# Minibinder design against an I42 family protease inhibitor

The site on this protease inhibitor I42 family protein, from an unclassified Zoogloea, is chemically mixed. Aromatic rings and prolines lie among serines, glycines and charges of both signs. A binder has to cover the nonpolar surface without leaving the polar groups beside it stripped of water and short of partners.

Target sequence: MSTQIHTTVGTPFGIDLAATPSSGYLWTTQALPDGIELMDSSFGAAAGTPPGTQGHQHFTLRATRAGHYRIDLLLKREWETQPIATHTVSVIAR

Starting design, a helical minibinder of 83 residues: SLVDRLLRESEDAMMAIYRLAYYLLEYEEYARRSEEGRRIIRELRAALRELVRENLDEVVRVFGGSKNPLIKEIYRVMMEVLQ

Computed backbone of the complex, before any changes:
């Protein structure tokens, strides 16, 4: 599954992905292309939900130069090498 | 028990350590309100302490340098139980 984002240089944009952290699987942005910068990442789940409930990881990024970029996020456990899923985002920055 | 389930369901020591710390972090506020909850917290902490102590080098290597905010919180819990 892939997504396309249009942005301008310096303007923060977000990627929001579902995760179930009790499983150990979390999204990561291990290798960002030159011209894309990670500003912040966080996790949120609905208040009052049972432990182990699905929530969302939010990544805040920005382009530092105009261009077309591909961002791959990998769903994996910190202690394992192989991801179980990939999410690809195409970014067009002007 | 919750601890027995988490240990039974875990494929390896790192998975067990991660899940014990995650549940300890998630349940801490809720569990402080009852005797049963406090017992569960004590059991989680004891099991986590044992496993972290037995696997300390790997725990530090795997979790200690993470930039993921949730992993940072979980790592803090892992280190706290050693005290």
């Amino acid at each position: 599954m892939s997504t396309q984002i249009h942005t301008t240089v310096g303007t923060p944009f977000g990627i929001d992905l579902a995760a179930t952290p009790s499983s150990g699987y979390l999204w990561t942005t291990q290798a960002l292309p030159d011209g894309i910068e990670l500003m912040d990442s966080s996790f949120g789940a609905a208040a009052g939900t049972p432990p182990g409930t699905q929530g969302h990881q939010h990544f805040t990024l920005r382009a530092t130069r105009a261009g077309h970029y591909r961002i791959d996020l990998l769903l994996k456990r910190e202690w394992e090498t192989q991801p179980i899923a990939t999410h690809t985002v195409s970014v067009i920055a002007r | 028990s919750l601890v027995d389930r988490l240990l039974r369901e875990s494929e390896d020591a790192m998975m067990a350590i991660y899940r014990l710390a995650y549940y300890l972090l998630e349940y801490e506020e809720y569990a402080r309100r009852s005797e049963e909850g406090r017992r569960i917290i004590r059991e989680l902490r004891a099991a986590l302490r044992e496993l972290v102590r037995e696997n300390l080098d790997e725990v530090v290597r795997v979790f200690g340098g993470s930039k993921n905010p949730l992993i940072k919180e979980i790592y803090r819990v892992m280190m706290e139980v050693l005290q």

None of these binders has been made or assayed, so every structure and outcome here is a computed prediction.

In the starting model, the binder's helix 2 runs from target R77 and W79, past target P21 and S22, to target P51. Helix 3 and the following loop meet target E78 and W79, while helix 4 reaches target P21, L26 and S41. All mutations are in the binder, and each variant is built on and compared with the running best.

## Variant 1

M15→F + R32→G is favored by the calculation and becomes the running best. In helix 2, phenylalanine covers target S23, R77 and W79 as methionine did, while loop position 32 has no lasting target contact in either form. Farther along, binder E26 gains a hydrogen bond to the target G52 backbone, and binder Y30 settles against target P50 and P51. These additions may explain the gain, but neither mutation can be credited alone.

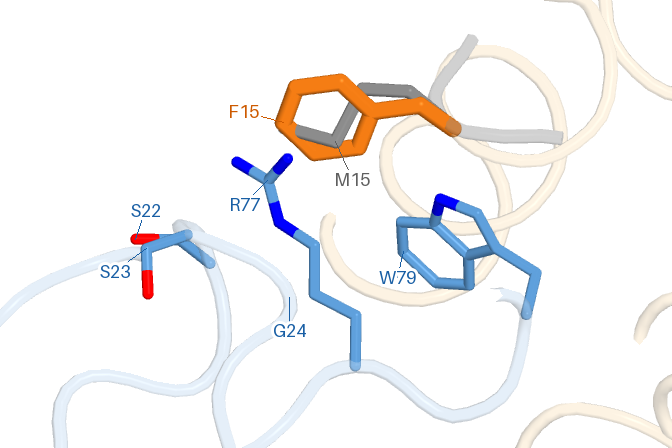
M15→F near target S23, R77 and W79, with the old side chain gray, the new one orange and target residues blue. Here and below, any dashes link polar atoms that lie close in one sampled model; some don't hold up in repeat predictions, and the text doesn't count them.

## Variant 2

Y22→S + S66→N is predicted to be harmful. In helix 2, serine gives up the tyrosine's packing against target P21 and S22, and neighboring binder Y23 loses its contacts too. In the loop, asparagine only grazes target E78, to which S66 donated a hydrogen bond. Either loss could contribute.

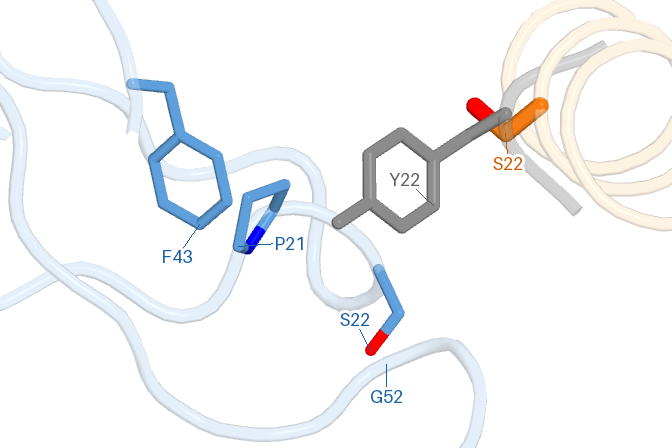
Y22→S with target P21, S22, F43 and G52.

## Variant 3

The calculation strongly disfavors Y18→E + S66→E, and finds no reliable binding mode. Binder Y18, in helix 2, normally hydrogen-bonds to the target P21 backbone and lies against target P21, G24 and W79. Glutamate offers neither a ring nor a side-chain donor, and the second glutamate, at 66, might repel target E78.

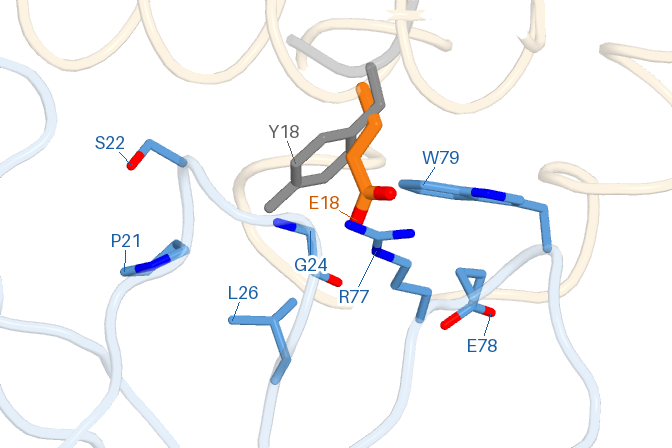
Y18→E laid onto the earlier design's pose, near target P21, G24 and W79.

## Variant 4

D12→E + Y18→G is predicted to be very harmful, leaving the binder's placement uncertain. The first mutation is conservative and affects a loop residue that only brushes target W79. The second removes the whole tyrosine side chain and puts flexible glycine in a helix, making it the likelier cause.

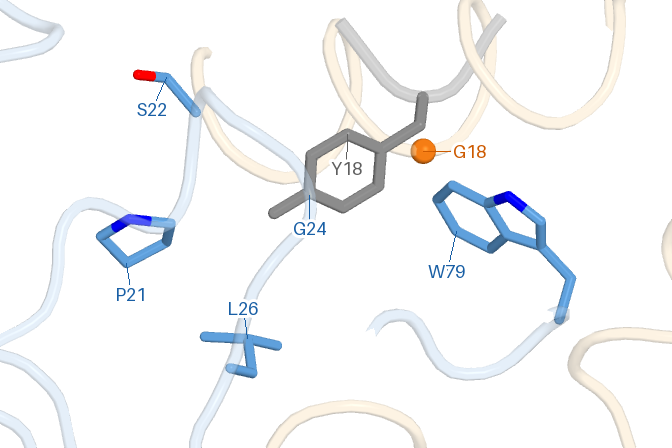
Y18→G with target P21, G24 and W79.

## Variant 5

Y18→L + Y23→H + F63→D + I71→F is strongly disfavored, and no convincing complex emerges. Leucine cannot supply Y18's hydrogen bond, and histidine shrinks the ring that covered target S22, P51 and G52. In helix 3, aspartate replaces a ring lying on target E78 and W79, while in helix 4 phenylalanine adds bulk near target L26. The possible causes cannot be separated.

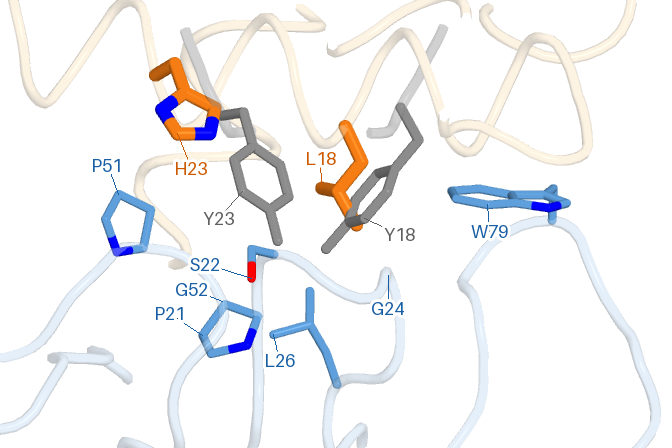
Y18→L and Y23→H with target P21, S22, P51, G52 and W79.

## Variant 6

P69→Y + L70→Y, both in helix 4, is disfavored by the calculation. The tyrosines keep the old contacts, with target S41 for position 69 and target P21 and L26 for position 70, and extend to target D40 and F43 respectively. Binder Y22 also takes over from E26 in hydrogen-bonding to the target G52 backbone. Wider coverage brings no benefit here, and the contacts do not show why.

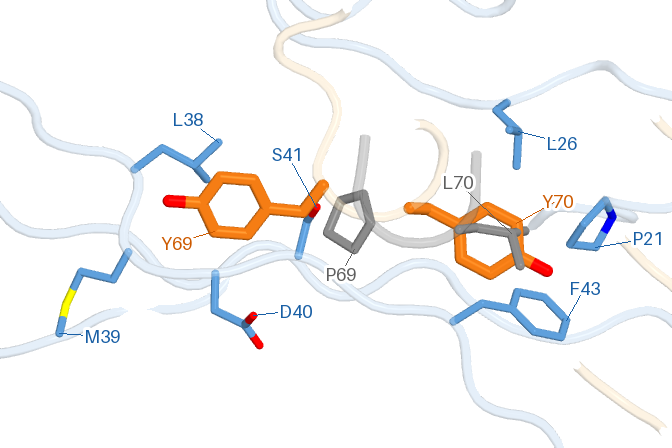
P69→Y and L70→Y with target P21, L26, D40, S41 and F43.

## Variant 7

Y22→F + E26→Y is predicted to be harmful. Phenylalanine still covers target P21 and S22 and adds target G52. One helical turn on, Y26 only skims target F43 and P51, and the glutamate's hydrogen bond to target G52 is gone. Binder Y30 also leaves target P50. The losses make position 26 the stronger suspect.

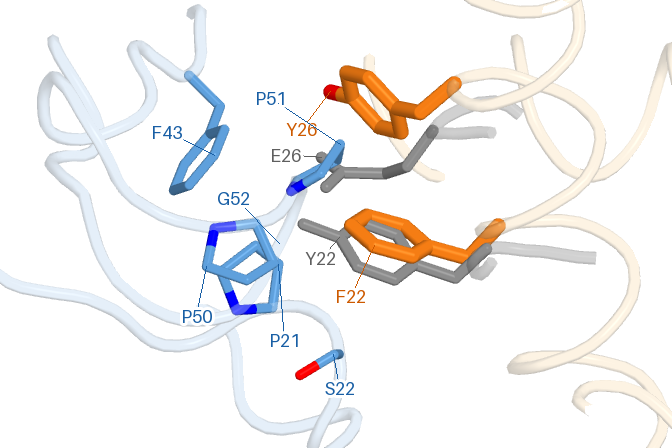
Y22→F and E26→Y with target P21, S22, F43, P51 and G52.

## Variant 8

The calculation disfavors D12→E + Y18→F + Y27→H + I71→E. Phenylalanine preserves the packing at 18 but lacks the hydroxyl that bonded to target P21. In helix 2, H27 loosens its hold on target P51, and binder Y23 loses its contacts. E71 brings negative charge close to target E78, while E12 stays clear of the target. The pose survives, suggesting that a ring at 18 does part of tyrosine's job.

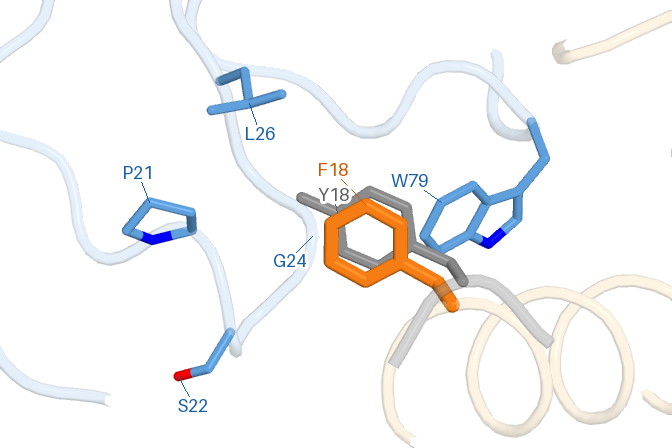
Y18→F with target P21, S22, G24 and W79.

## Variant 9

Y18→N + V62→H is expected to be harmful. Asparagine hydrogen-bonds to the backbone of target P21 and S22 and touches W79, but no longer packs against P21 or G24. In helix 3, histidine keeps the valine's contact with target W79 but not E78. Binder S66 and P69 lose their contacts as well. Together with variant 8, this suggests that position 18 benefits from having both a ring and a donor, although other mutations cloud both comparisons.

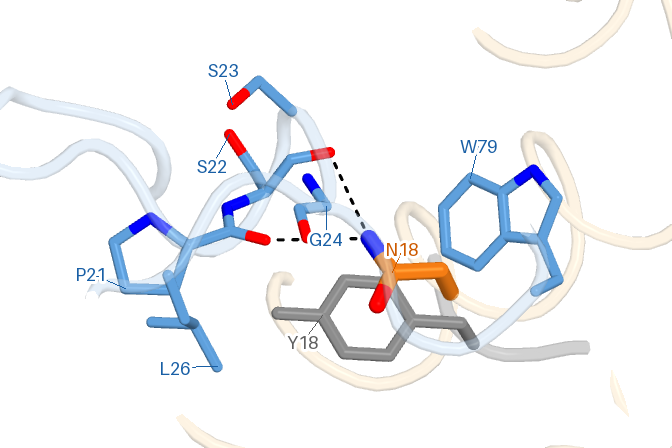
Y18→N with target P21, S22, G24 and W79.

## Variant 10

F15→E + R19→K + Y30→H + A46→R is predicted to be harmless but no improvement, so it is not kept. E15 forms a salt bridge with target R77 and still touches W79. K19 loses the arginine's hydrogen bond to the target S22 backbone and rests on target S23, near the like charge of R77. H30 leaves the target's P50 loop, binder E26 loses its hydrogen bond, and position 46 stays off the interface. The new salt bridge may offset the losses.

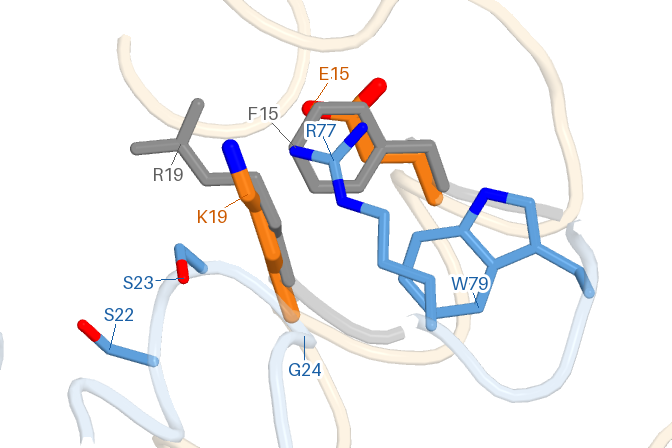
F15→E and R19→K with target S22, S23, R77 and W79.

## Variant 11

F15→L + Y22→T is heavily disfavored by the calculation. Leucine keeps target W79 but loses S23 and R77, and threonine, like serine earlier, fails to hold target P21 and S22. Binder Y23 and Y30 also lose contacts. Binder L70 picks up target S42, F43 and Q57, which apparently cannot make up for the thinner packing along helix 2.

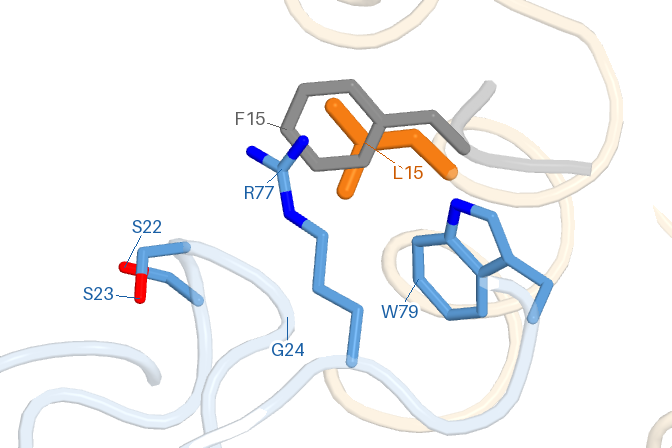
F15→L with target S23, R77 and W79.

## Variant 12

Y22→M + Y23→H + F63→P + L70→E is predicted to be severely harmful, with no dependable pose. Both tyrosines beside target S22 are replaced. Proline removes the ring lying on target W79 and may distort helix 3, while glutamate puts a charge where leucine met nonpolar target P21 and L26. Any of these could contribute.

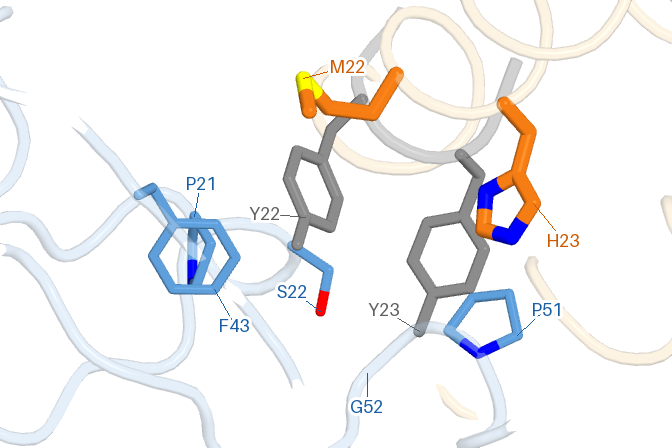
Y22→M and Y23→H with target P21, S22, P51 and G52.

## Variant 13

F15→L + Y23→W is disfavored. This time leucine reaches target R77 as well as W79, though not S23. The larger tryptophan keeps only target P51, losing S22 and G52. Binder E26 loses its hydrogen bond, and binder F63 and P69 slip from target E78 and S41. Tyrosine's shape may suit the space between the target segments better.

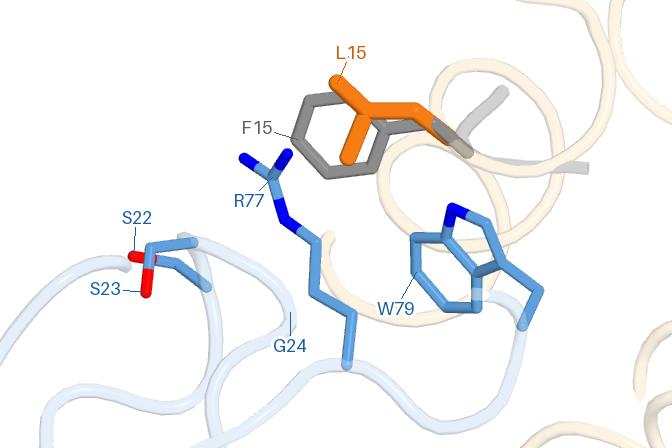
F15→L beside target S22, S23, R77 and W79.

## Variant 14

S66→Y + N68→Q is predicted to be helpful and becomes the running best. Both lie in the loop before helix 4. Y66 gives up the serine's hydrogen bond to target E78 and finds no stable contact, but binder K67 now forms a salt bridge with that glutamate. Where asparagine only brushed the target, the longer Q68 hydrogen-bonds to the target W27 backbone and to target Q57. Binder L70 adds target F43, while binder I71 leaves E78. Glutamine's reach is an appealing explanation, though it is not tested alone.

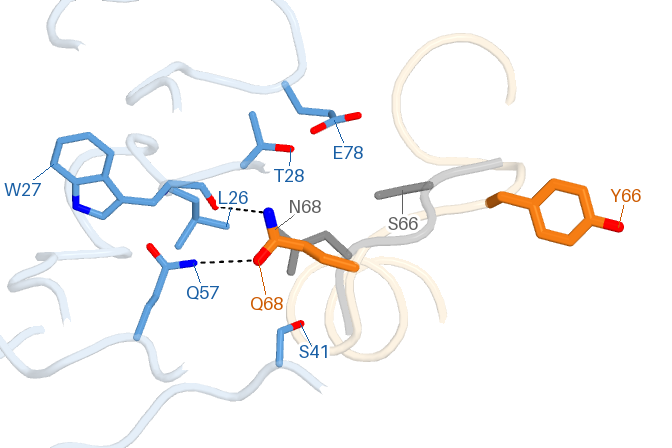
S66→Y and N68→Q with target W27, Q57 and E78.

## Variant 15

D12→S + M14→L is neutral in the calculation and is not carried forward. Serine removes a negative charge near target E80 and only grazes W79. In helix 2, leucine lies against target W79 as methionine did, so either nonpolar side chain seems adequate.

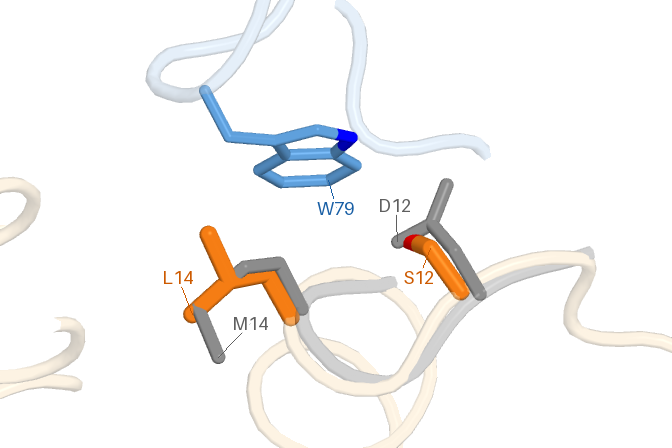
D12→S and M14→L with target W79.

## Variant 16

K67→Y + Q68→I is predicted to be highly harmful, and the binder has no trustworthy placement. Tyrosine cannot form the lysine's salt bridge with target E78, and the isoleucine side chain cannot hydrogen-bond to target W27 or Q57. This part of the target appears to need polar partners from the loop.

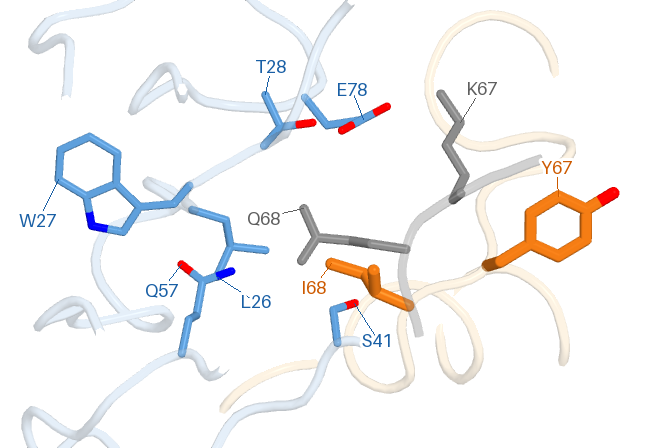
K67→Y and Q68→I laid onto the earlier design's pose, near target W27, Q57 and E78.

## Variant 17

The calculation strongly disfavors D12→V + Y23→H + F63→H + Q68→I, again without a credible pose. Valine removes the charge near target E80, histidines replace the rings on target P51 and W79, and the glutamine's hydrogen bonds are once more unavailable. Y23→H has accompanied every mutation of F63, so their effects remain entangled.

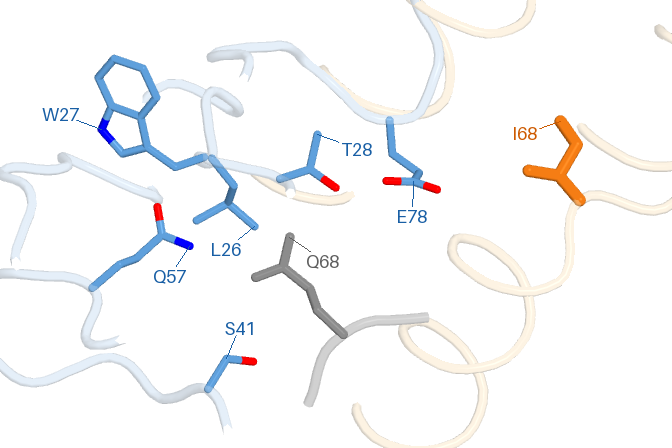
Q68→I laid onto the earlier design's pose, near target L26, W27 and Q57.

## Variant 18

D12→S + M14→L + F15→M + I71→V is favored and becomes the running best. Positions 12 and 14 behave as in variant 15. The restored M15 covers target R77 and W79 but not S23, and the smaller V71 touches target E78 instead of L26. Binder E11 loses its salt bridge with target R77. Because the first two mutations were neutral as a pair, the gain probably involves position 15 or 71, but the contacts do not explain it.

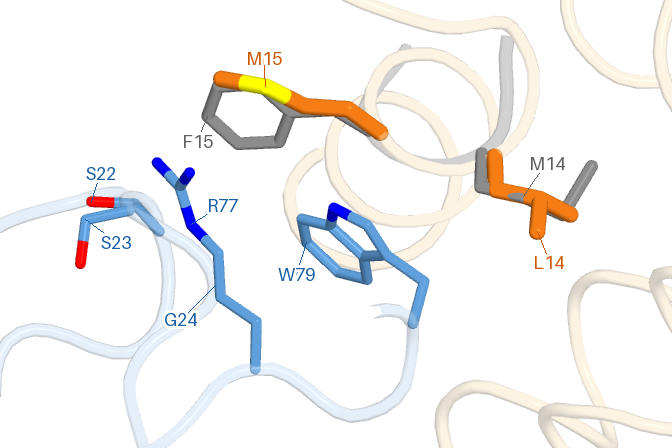
M14→L and F15→M with target S23, R77 and W79.

## Variant 19

M15→Y + Y27→V is predicted to be very harmful. Y15 adds target S23 to the methionine's contacts, and binder E11 regains its salt bridge. However, V27 no longer holds target P51, binder Y23 leaves target S22 and G52, and binder R19 loses its hydrogen bond. Since phenylalanine was accommodated at 15, losing the ring at 27 is the likelier cause.

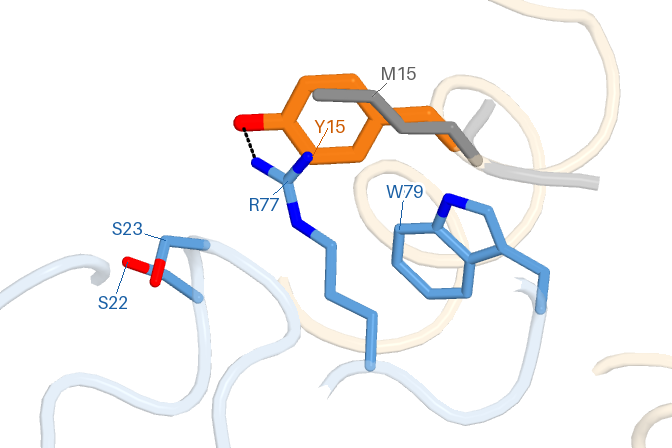
M15→Y with target S22, S23, R77 and W79.

## The resulting design

Variant 18 is the best overall, strongly favored over the start and with a confidently predicted interface. It differs from the start by D12→S + M14→L + R32→G + S66→Y + N68→Q + I71→V.

Final sequence: SLVDRLLRESESALMAIYRLAYYLLEYEEYAGRSEEGRRIIRELRAALRELVRENLDEVVRVFGGYKQPLVKEIYRVMMEVLQ

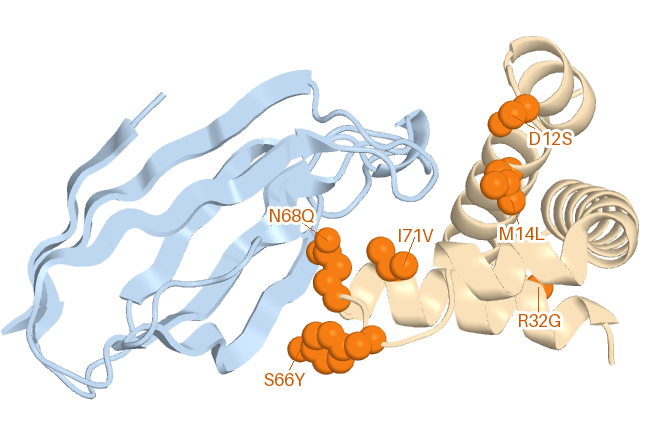
The final complex, with the target pale blue, the binder pale orange and side chains that differ from the start as orange spheres.

## What this target wants

The predictions favor tyrosines along helix 2, though every variant combines mutations and single-position preferences are inferred. Binder Y18 offers both a ring for target P21, G24 and W79 and a donor for the P21 backbone. Binder Y22, Y23 and Y27 cover the stretch from target P21 to P51. Every variant replacing one of these four fares worse. Binder R19 and E26 add backbone hydrogen bonds, but these appear more negotiable.

Around target W79, the favored designs use nonpolar side chains at binder 14, 15, 62 and 63, although a glutamate at 15 that pairs with target R77 appears tolerated. In the loop, they use lysine at 67 beside target E78 and glutamine at 68 for target W27 and Q57. In helix 4, they retain P69 and L70, with valine or isoleucine at 71.

The calculations argue against small residues in place of the helix 2 tyrosines, new acidic groups beside target E78, loss of the polar pair at 67 and 68, and paired bulky rings at 69 and 70.